Interviewer: The target is an HTH luxR-type domain-containing protein from Microbacterium: MNAPTAPVDEVEWEKAIAGDGDAFGRLFDRHRRRVQLHSLRLAPTFADAEDVVAITFLEAWRHRDRVRFVDGSMLPWLLLTATNTSRNLTRGVRRYREALARLPPPEPVPDHATDQGYTDVERALSQLSANDQRIVTLCVIEGYSEREAAQALGVPSGTVKSRLSRAKARLRTLLSISLAGPETRTKEVSYES

The starting design is a 63-residue minibinder: MKKSSFKRLYNYLKENKISSKNFPAYIVLKRIFGFKDEDEYKKVFEGGEDVEDVAEEIYEKRK

Structure prediction before any mutation:
């Protein structure tokens, strides 16, 4: 049960697409924070992540007959949609910066992060392919089983298993490069004469 | 909200023909932009004006 006494998302969604604006609003309020947190991992700025939240829910409405549920929850579908939206929005921002030549880079995580690996995970996530981002989002970040992820993606469970294995390997490689950054630059210089 | 974020959402709504007939736009955008009521939302997102002019008015009002 996602919340005590609250209807499952699938029930609320049926009401929303039949015209119940309050049901739509409850679904938005229920999931916006999780979608926003996910979007912050992939979007260049906080403002871009808010755009992702908005577009994700408008995409859910546009494709309302194709929204998928996992145990009555639409959250996996929303996270997948947010992944694609974040990626599209990131490409647009990057092109705009290149045209202007002088925008600041995407917002980094705070200096005080108690887990340096967490910061590096977000960078590595942003560099994955769209398919790898979606698999890692569901199975690694959010902890969905391979079967649950298969339901959300509309693919066989075996497909999820193989994609997840490849995505984890790619993520480990990206994290190794990030953590080993000094080796590519400072080893030659650190001998300091 | 940044002016560029507003323009992005405005263009998304126009390109996908999302309007007050599609009530969810108001529900989502009220929560993000903080409109007082549906009439304010409609003036901003369904006024039919050029997106650059609408964005300028919003930034002036939000000061």
């Amino acid at each position: 049960m996602n919340a005590p006494t609250a209807p499952v998302d699938e029930v609320e969604w049926e009401k929303a697409i039949a015209g119940d604006g309050d049901a739509f609003g409850r679904l938005f309020d229920r999931h916006r924070r999780r979608v926003q947190l996910h979007s912050l991992r992939l979007a260049p700025t906080f403002a871009d992540a808010e755009d992702v939240v908005a577009i994700t829910f408008l995409e859910a409405w546009r494709h309302r007959d194709r929204v998928r549920f996992v145990d009555g929850s639409m959250l996996p579908w929303l996270l997948l949609t947010a992944t694609n939206t974040s990626r599209n929005l990131t490409r647009g921002v990057r092109r705009y910066r290149e045209a202007l030549a002088r925008l600041p880079p995407p917002e980094p995580v705070p200096d005080h992060a108690t887990d340096q690996g967490y910061t590096d995970v977000e960078r590595a996530l942003s560099q994955l392919s769209a398919n790898d981002q979606r698999i890692v989002t569901l199975c690694v970040i959010e902890g969905y089983s391979e079967r649950e992820a298969a339901q959300a993606l509309g693919v066989p469970s075996g497909t999820v298993k193989s994609r997840l294995s490849r995505a984890k390997a790619r993520l480990r490689t990206l994290l190794s490069i990030s953590l080993a950054g000094p080796e590519t630059r400072t080893k030659e210089v650190s001998y300091e004469s | 909200m940044k002016k560029s974020s507003f323009k992005r959402l405005y263009n998304y709504l126009k390109e996908n023909k999302i309007s007050s007939k599609n009530f969810p736009a108001y529900i989502v955008l009220k929560r993000i932009f903080g409109f007082k009521d549906e009439d304010e939302y409609k003036k901003v997102f369904e006024g039919g004006e050029d997106v650059e002019d609408v964005a300028e008015e919003i930034y002036e009002k939000r000061k």

Where do they meet?

Designer: The binder's first two helices cover a hydrophobic patch formed by target F24, F28, A54, I55, L58 and W61. Around it lie the target's charged D29, D48, D51, E59 and R62. All structures and binding outcomes here are computed, not measured.

Interviewer: Does P to A at position 24 gain or lose affinity?

Designer: It is predicted to lose a great deal. This proline in helix 2 rests against target F24 and W61, and with alanine the binder has no reliable placement. The ring may help seat the helix in this sequence.

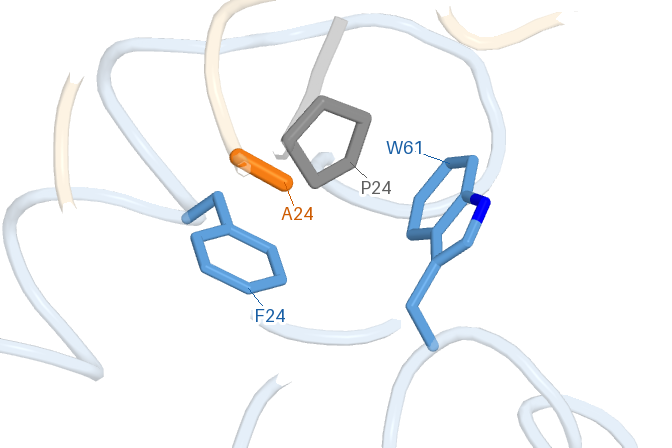
P to A at position 24 beside target F24 and W61, with the old side chain gray, the new one orange and target residues blue. Each close-up shows one of several predicted models, with close polar atoms joined by dashes; a bond that most other predictions lack is treated as absent in the text.

Interviewer: Would R to L at position 31 help or hurt?

Designer: It hurts predicted binding badly. Binder R31 lies against target G25 and F28 and forms a salt bridge with D29. Leucine cannot pair with that acid, which may be why no clear binding mode emerges.

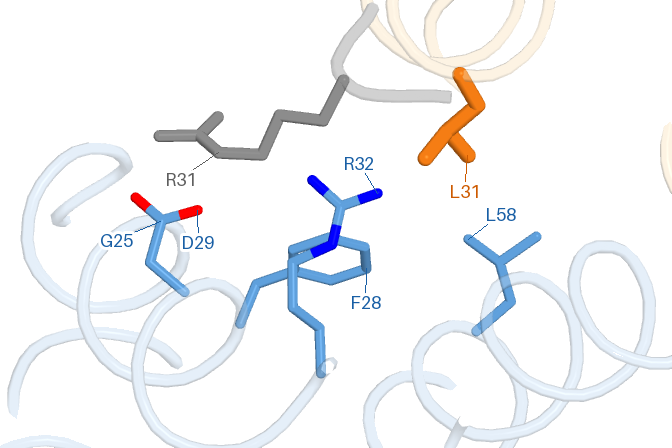
R to L at position 31, laid onto the earlier pose near target G25, F28 and D29.

Interviewer: Where does I to M at position 32 stand?

Designer: Ahead in predicted binding, so it becomes the baseline. Isoleucine touches target F28 and A54, while methionine touches E50 and A54. Its longer, flexible chain plausibly fits the edge of the patch better.

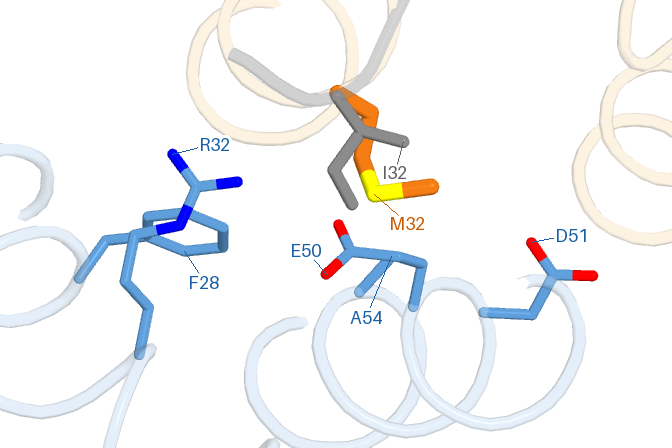
I to M at position 32, with target F28, E50 and A54.

Interviewer: Do S to L at position 5 and Y to W at position 12 together gain or lose affinity?

Designer: They are expected to lose heavily, and the complex becomes uncertain. Binder S5 hydrogen-bonds to target D51, while binder Y12 bonds to target E59 and lies on I55 and L58. Both hydroxyls disappear, but neither mutation can be blamed alone.

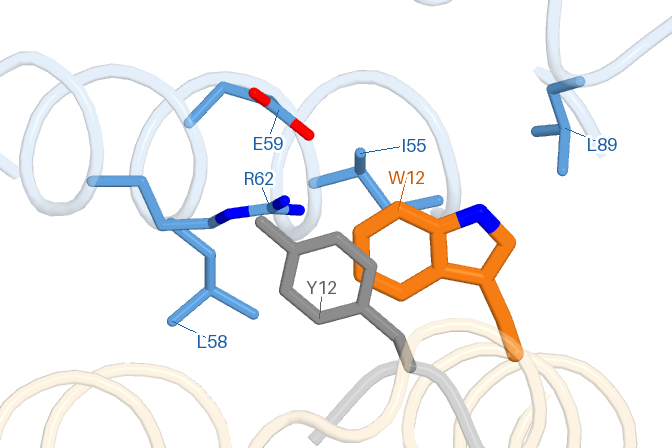
Y to W at position 12, with target I55, L58 and E59.

Interviewer: Would V to I at position 28 help or hurt?

Designer: Hurt, by the prediction. Valine nestles among target F24, F28, A54 and L58. Isoleucine keeps those neighbours and reaches F57 too, so the extra carbon may crowd an already filled pocket.

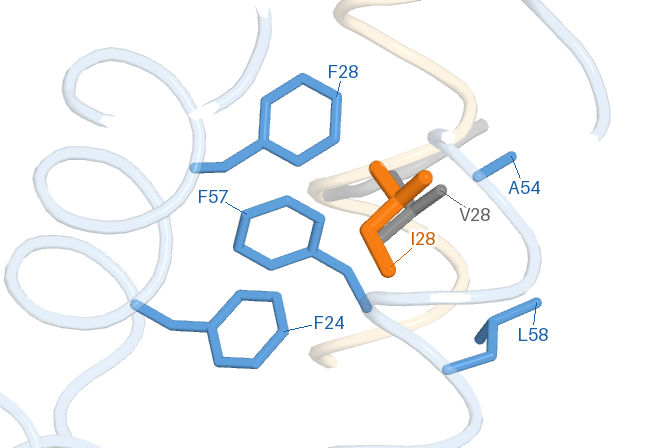
V to I at position 28, among target F24, F28, A54, F57 and L58.

Interviewer: Where does a variant stand with Y to L at position 12, F to Y at 23 and M to F at 32?

Designer: Far behind in modelled binding, with no dependable docking. It removes the hydroxyl that bonds to target E59, adds one near target G19, F24 and W61, and puts a rigid ring where methionine meets E50 and A54. Their effects cannot be separated.

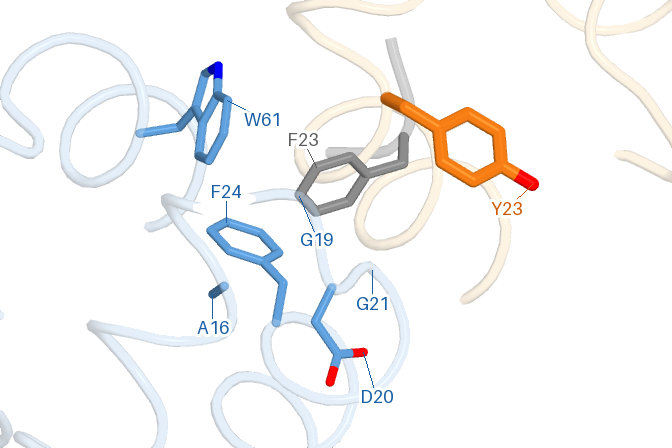
F to Y at position 23, near target G19, F24 and W61.

Interviewer: Does S to T at position 5 gain or lose affinity?

Designer: It loses predicted affinity. Threonine touches target D51 without making serine's hydrogen bond, perhaps because its methyl group turns the hydroxyl away. Binder M32 picks up target F28 and V53, but binder R8, L9 and Y12 lose packing against target L89, I55 and E59, respectively.

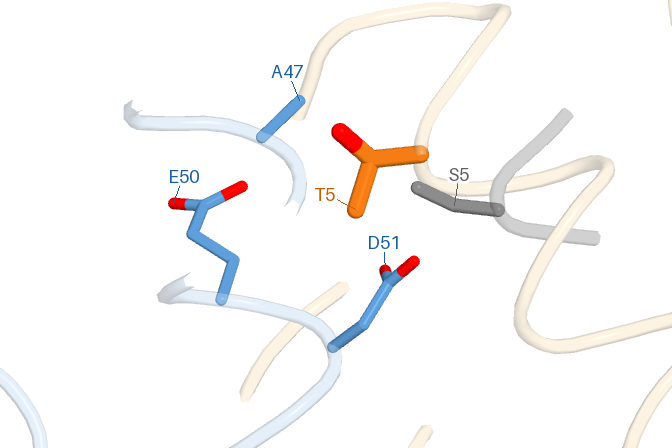
S to T at position 5, near target A47, E50 and D51.

Interviewer: Would V to F at position 28 help or hurt?

Designer: It is predicted to hurt severely. The ring adds target F57 to valine's contacts, but the interface rearranges, and among the changes binder N16 loses its hydrogen bond to target R62. The bulk probably forces that shift.

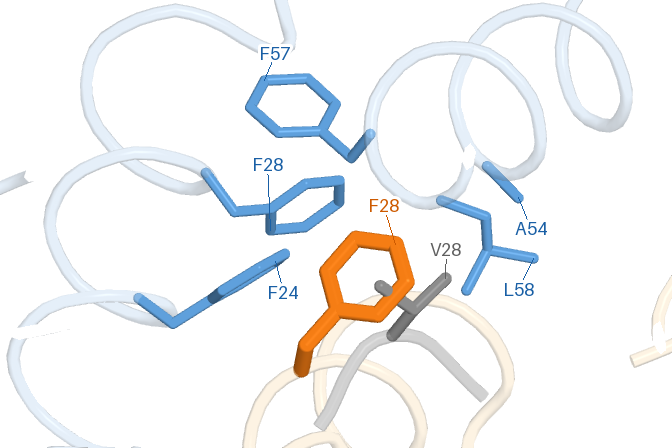
V to F at binder position 28, among target F24, F28, F57 and L58.

Interviewer: Where do I to V at position 27 and A to L at position 55 leave the design?

Designer: Ahead in computed binding, and both carry forward. Valine touches target G21 and F24 just as isoleucine does, and binder position 55, in helix 4, has no lasting target contact either way. The contacts don't explain the gain.

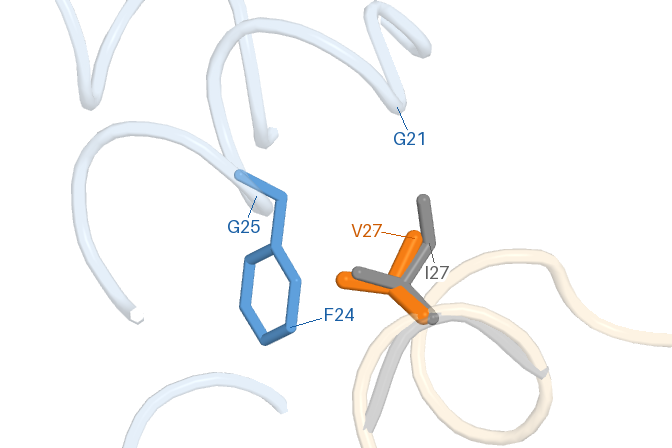
I to V at position 27, beside target G21, F24 and G25.

Interviewer: Is affinity gained or lost with Y to L at position 12 and M to Y at position 32?

Designer: The predicted loss is large, and the binder finds no convincing position. Leucine cannot make tyrosine's hydrogen bonds to the side chain and backbone of target E59, and a ring may fit poorly by target E50 and A54. Either could be responsible.

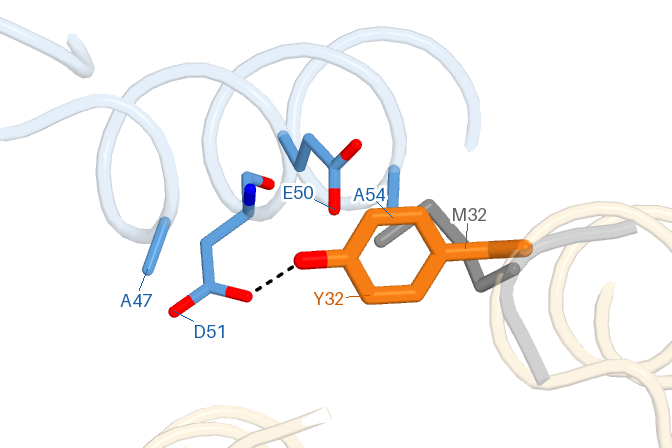
M to Y at position 32, near target E50, D51 and A54.

Interviewer: On this baseline, would P to A at position 24 help or hurt?

Designer: Now it helps predicted binding, and it is kept. Alanine meets target F24 and W61 as proline does, so the contacts leave the reversal unexplained. The binder has since acquired M32, V27 and L55, which suggests that the effect depends on the surrounding sequence.

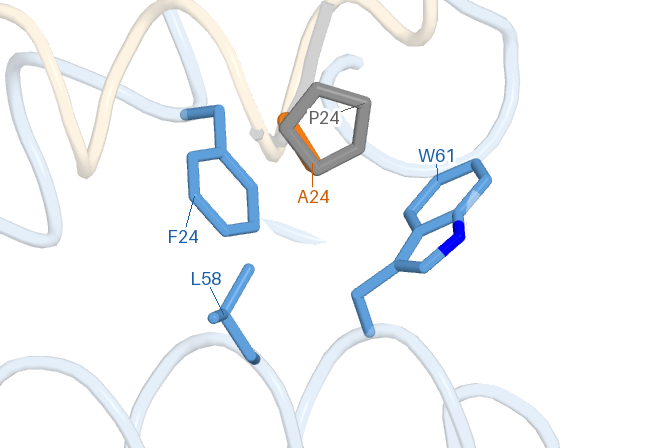
P to A at position 24, with target F24, L58 and W61.

Interviewer: Where does F to M at position 23 with R to Y at position 31 stand?

Designer: Far behind in the prediction, with no trustworthy arrangement of the pair. It gives up both the ring lying on target G19, D20, G21, F24 and W61 and the charge paired with D29. Losing that salt bridge is a plausible cause, given the earlier leucine result.

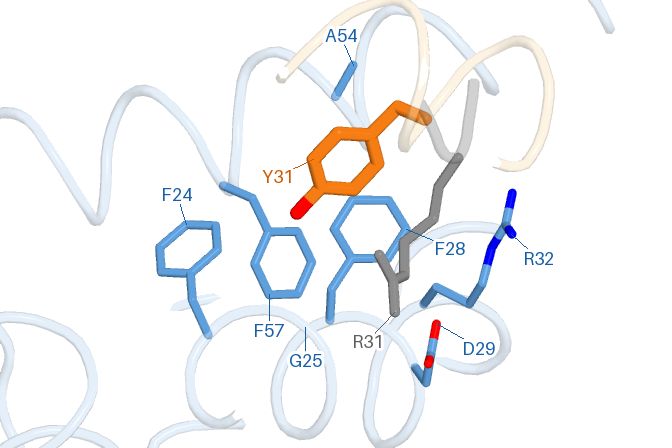
R to Y at position 31, laid onto the earlier pose near target G25, F28 and D29.

Interviewer: Does S to T at position 19 gain or lose affinity?

Designer: Neither, as modelled, so serine stays. This loop position makes no consistent contact with the target with either side chain.

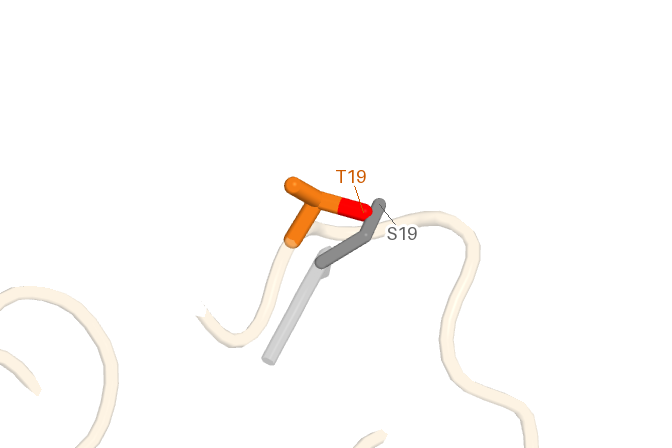
S to T at position 19, with no target residue close enough to draw.

Interviewer: Would N to S at position 22, F to P at 23 and R to N at binder position 62 help or hurt?

Designer: Neither, really, in the prediction, and the baseline stands. Serine keeps asparagine's contact with target W61, proline retains only G19 and W61, and binder position 62 stays off the interface. Binder I18 gains target L58, while binder N16 loses its hydrogen bond to target R62 and binder R31 leaves G25.

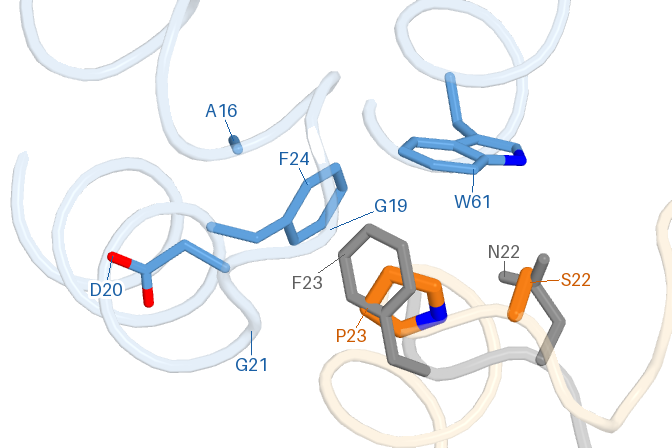
F to P at position 23 and N to S at position 22, near target G19, F24 and W61.

Interviewer: Where does V to M at position 28 stand?

Designer: Far behind in expected binding. Like isoleucine and phenylalanine, methionine keeps valine's contacts and adds target F57. Even a flexible chain seems too large here.

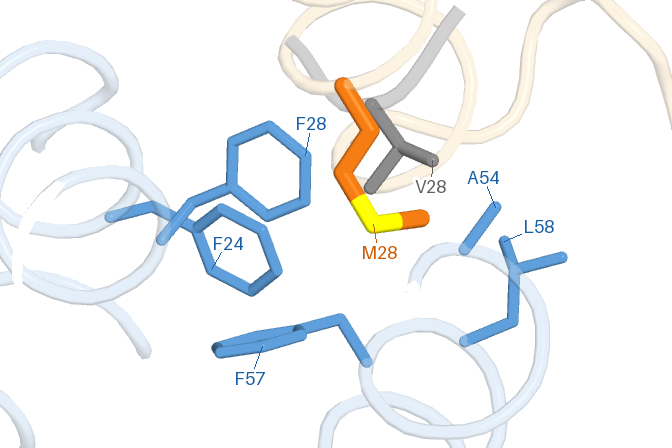
V to M at position 28, among target F24, F28, F57 and L58.

Interviewer: Does F to P at position 23 alone gain or lose affinity?

Designer: Predicted affinity is about the same, so it isn't adopted. Phenylalanine's broad contact shrinks to a graze of target G19 and G21. Perhaps the ring contributes little, or proline compensates by suiting the start of helix 2.

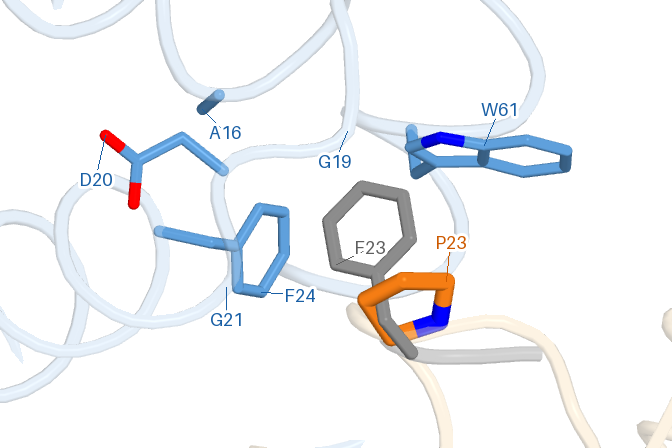
F to P at position 23, near target G19, G21, F24 and W61.

Interviewer: Would Y to S at position 10, F to P at 23 and E to K at 60 help or hurt?

Designer: They help predicted binding, and all three are kept. Proline only brushes target G19, while binder positions 10 and 60, in helices 1 and 4, have no stable target contact before or after. Since proline alone is neutral, one or both of the others probably matter, though the contacts don't show how.

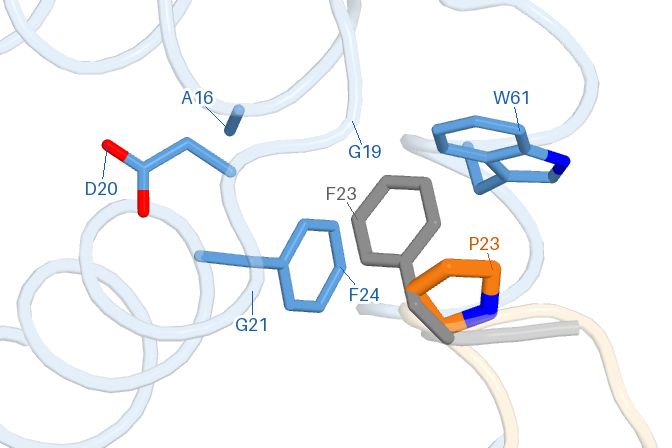
F to P at position 23, with target G19, D20, G21 and W61.

Interviewer: Which design is best overall?

Designer: That variant, which is predicted to bind far better than the start, with a confidently modelled interface. It carries S10, P23, A24, V27, M32, L55 and K60: MKKSSFKRLSNYLKENKISSKNPAAYVVLKRMFGFKDEDEYKKVFEGGEDVEDVLEEIYKKRK

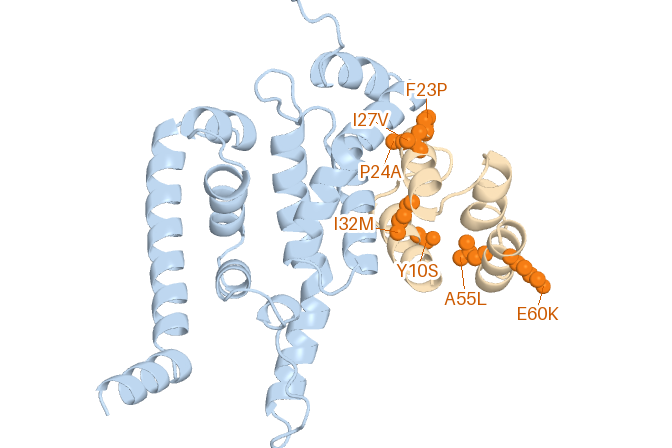
The final complex, with the target pale blue, the binder pale orange and side chains that differ from the start as orange spheres.

Interviewer: What does this target want from a binder?

Designer: The predictions favor compact hydrophobic side chains at the centre and polar partners around them. Binder V28 fits among target F24, F28, A54 and L58, with binder L9, A24 and V27 covering more of the patch and flexible M32 reaching target E50. Alanine at 24 is favored only in the later sequence.

At the rim, they favor arginines facing acids: binder R31 with target D29, and binder R8, which is never varied, with D48 and D51. Binder S5 and Y12 offer hydroxyls to target D51 and E59, and binder N16 bonds to target R62. Position 23 needs no aromatic ring.

They argue against enlarging V28, removing the charge of R31 or swapping S5 even for threonine. Replacing Y12 or putting an aromatic residue at 32 also looks risky, though those mutations appear only in combinations.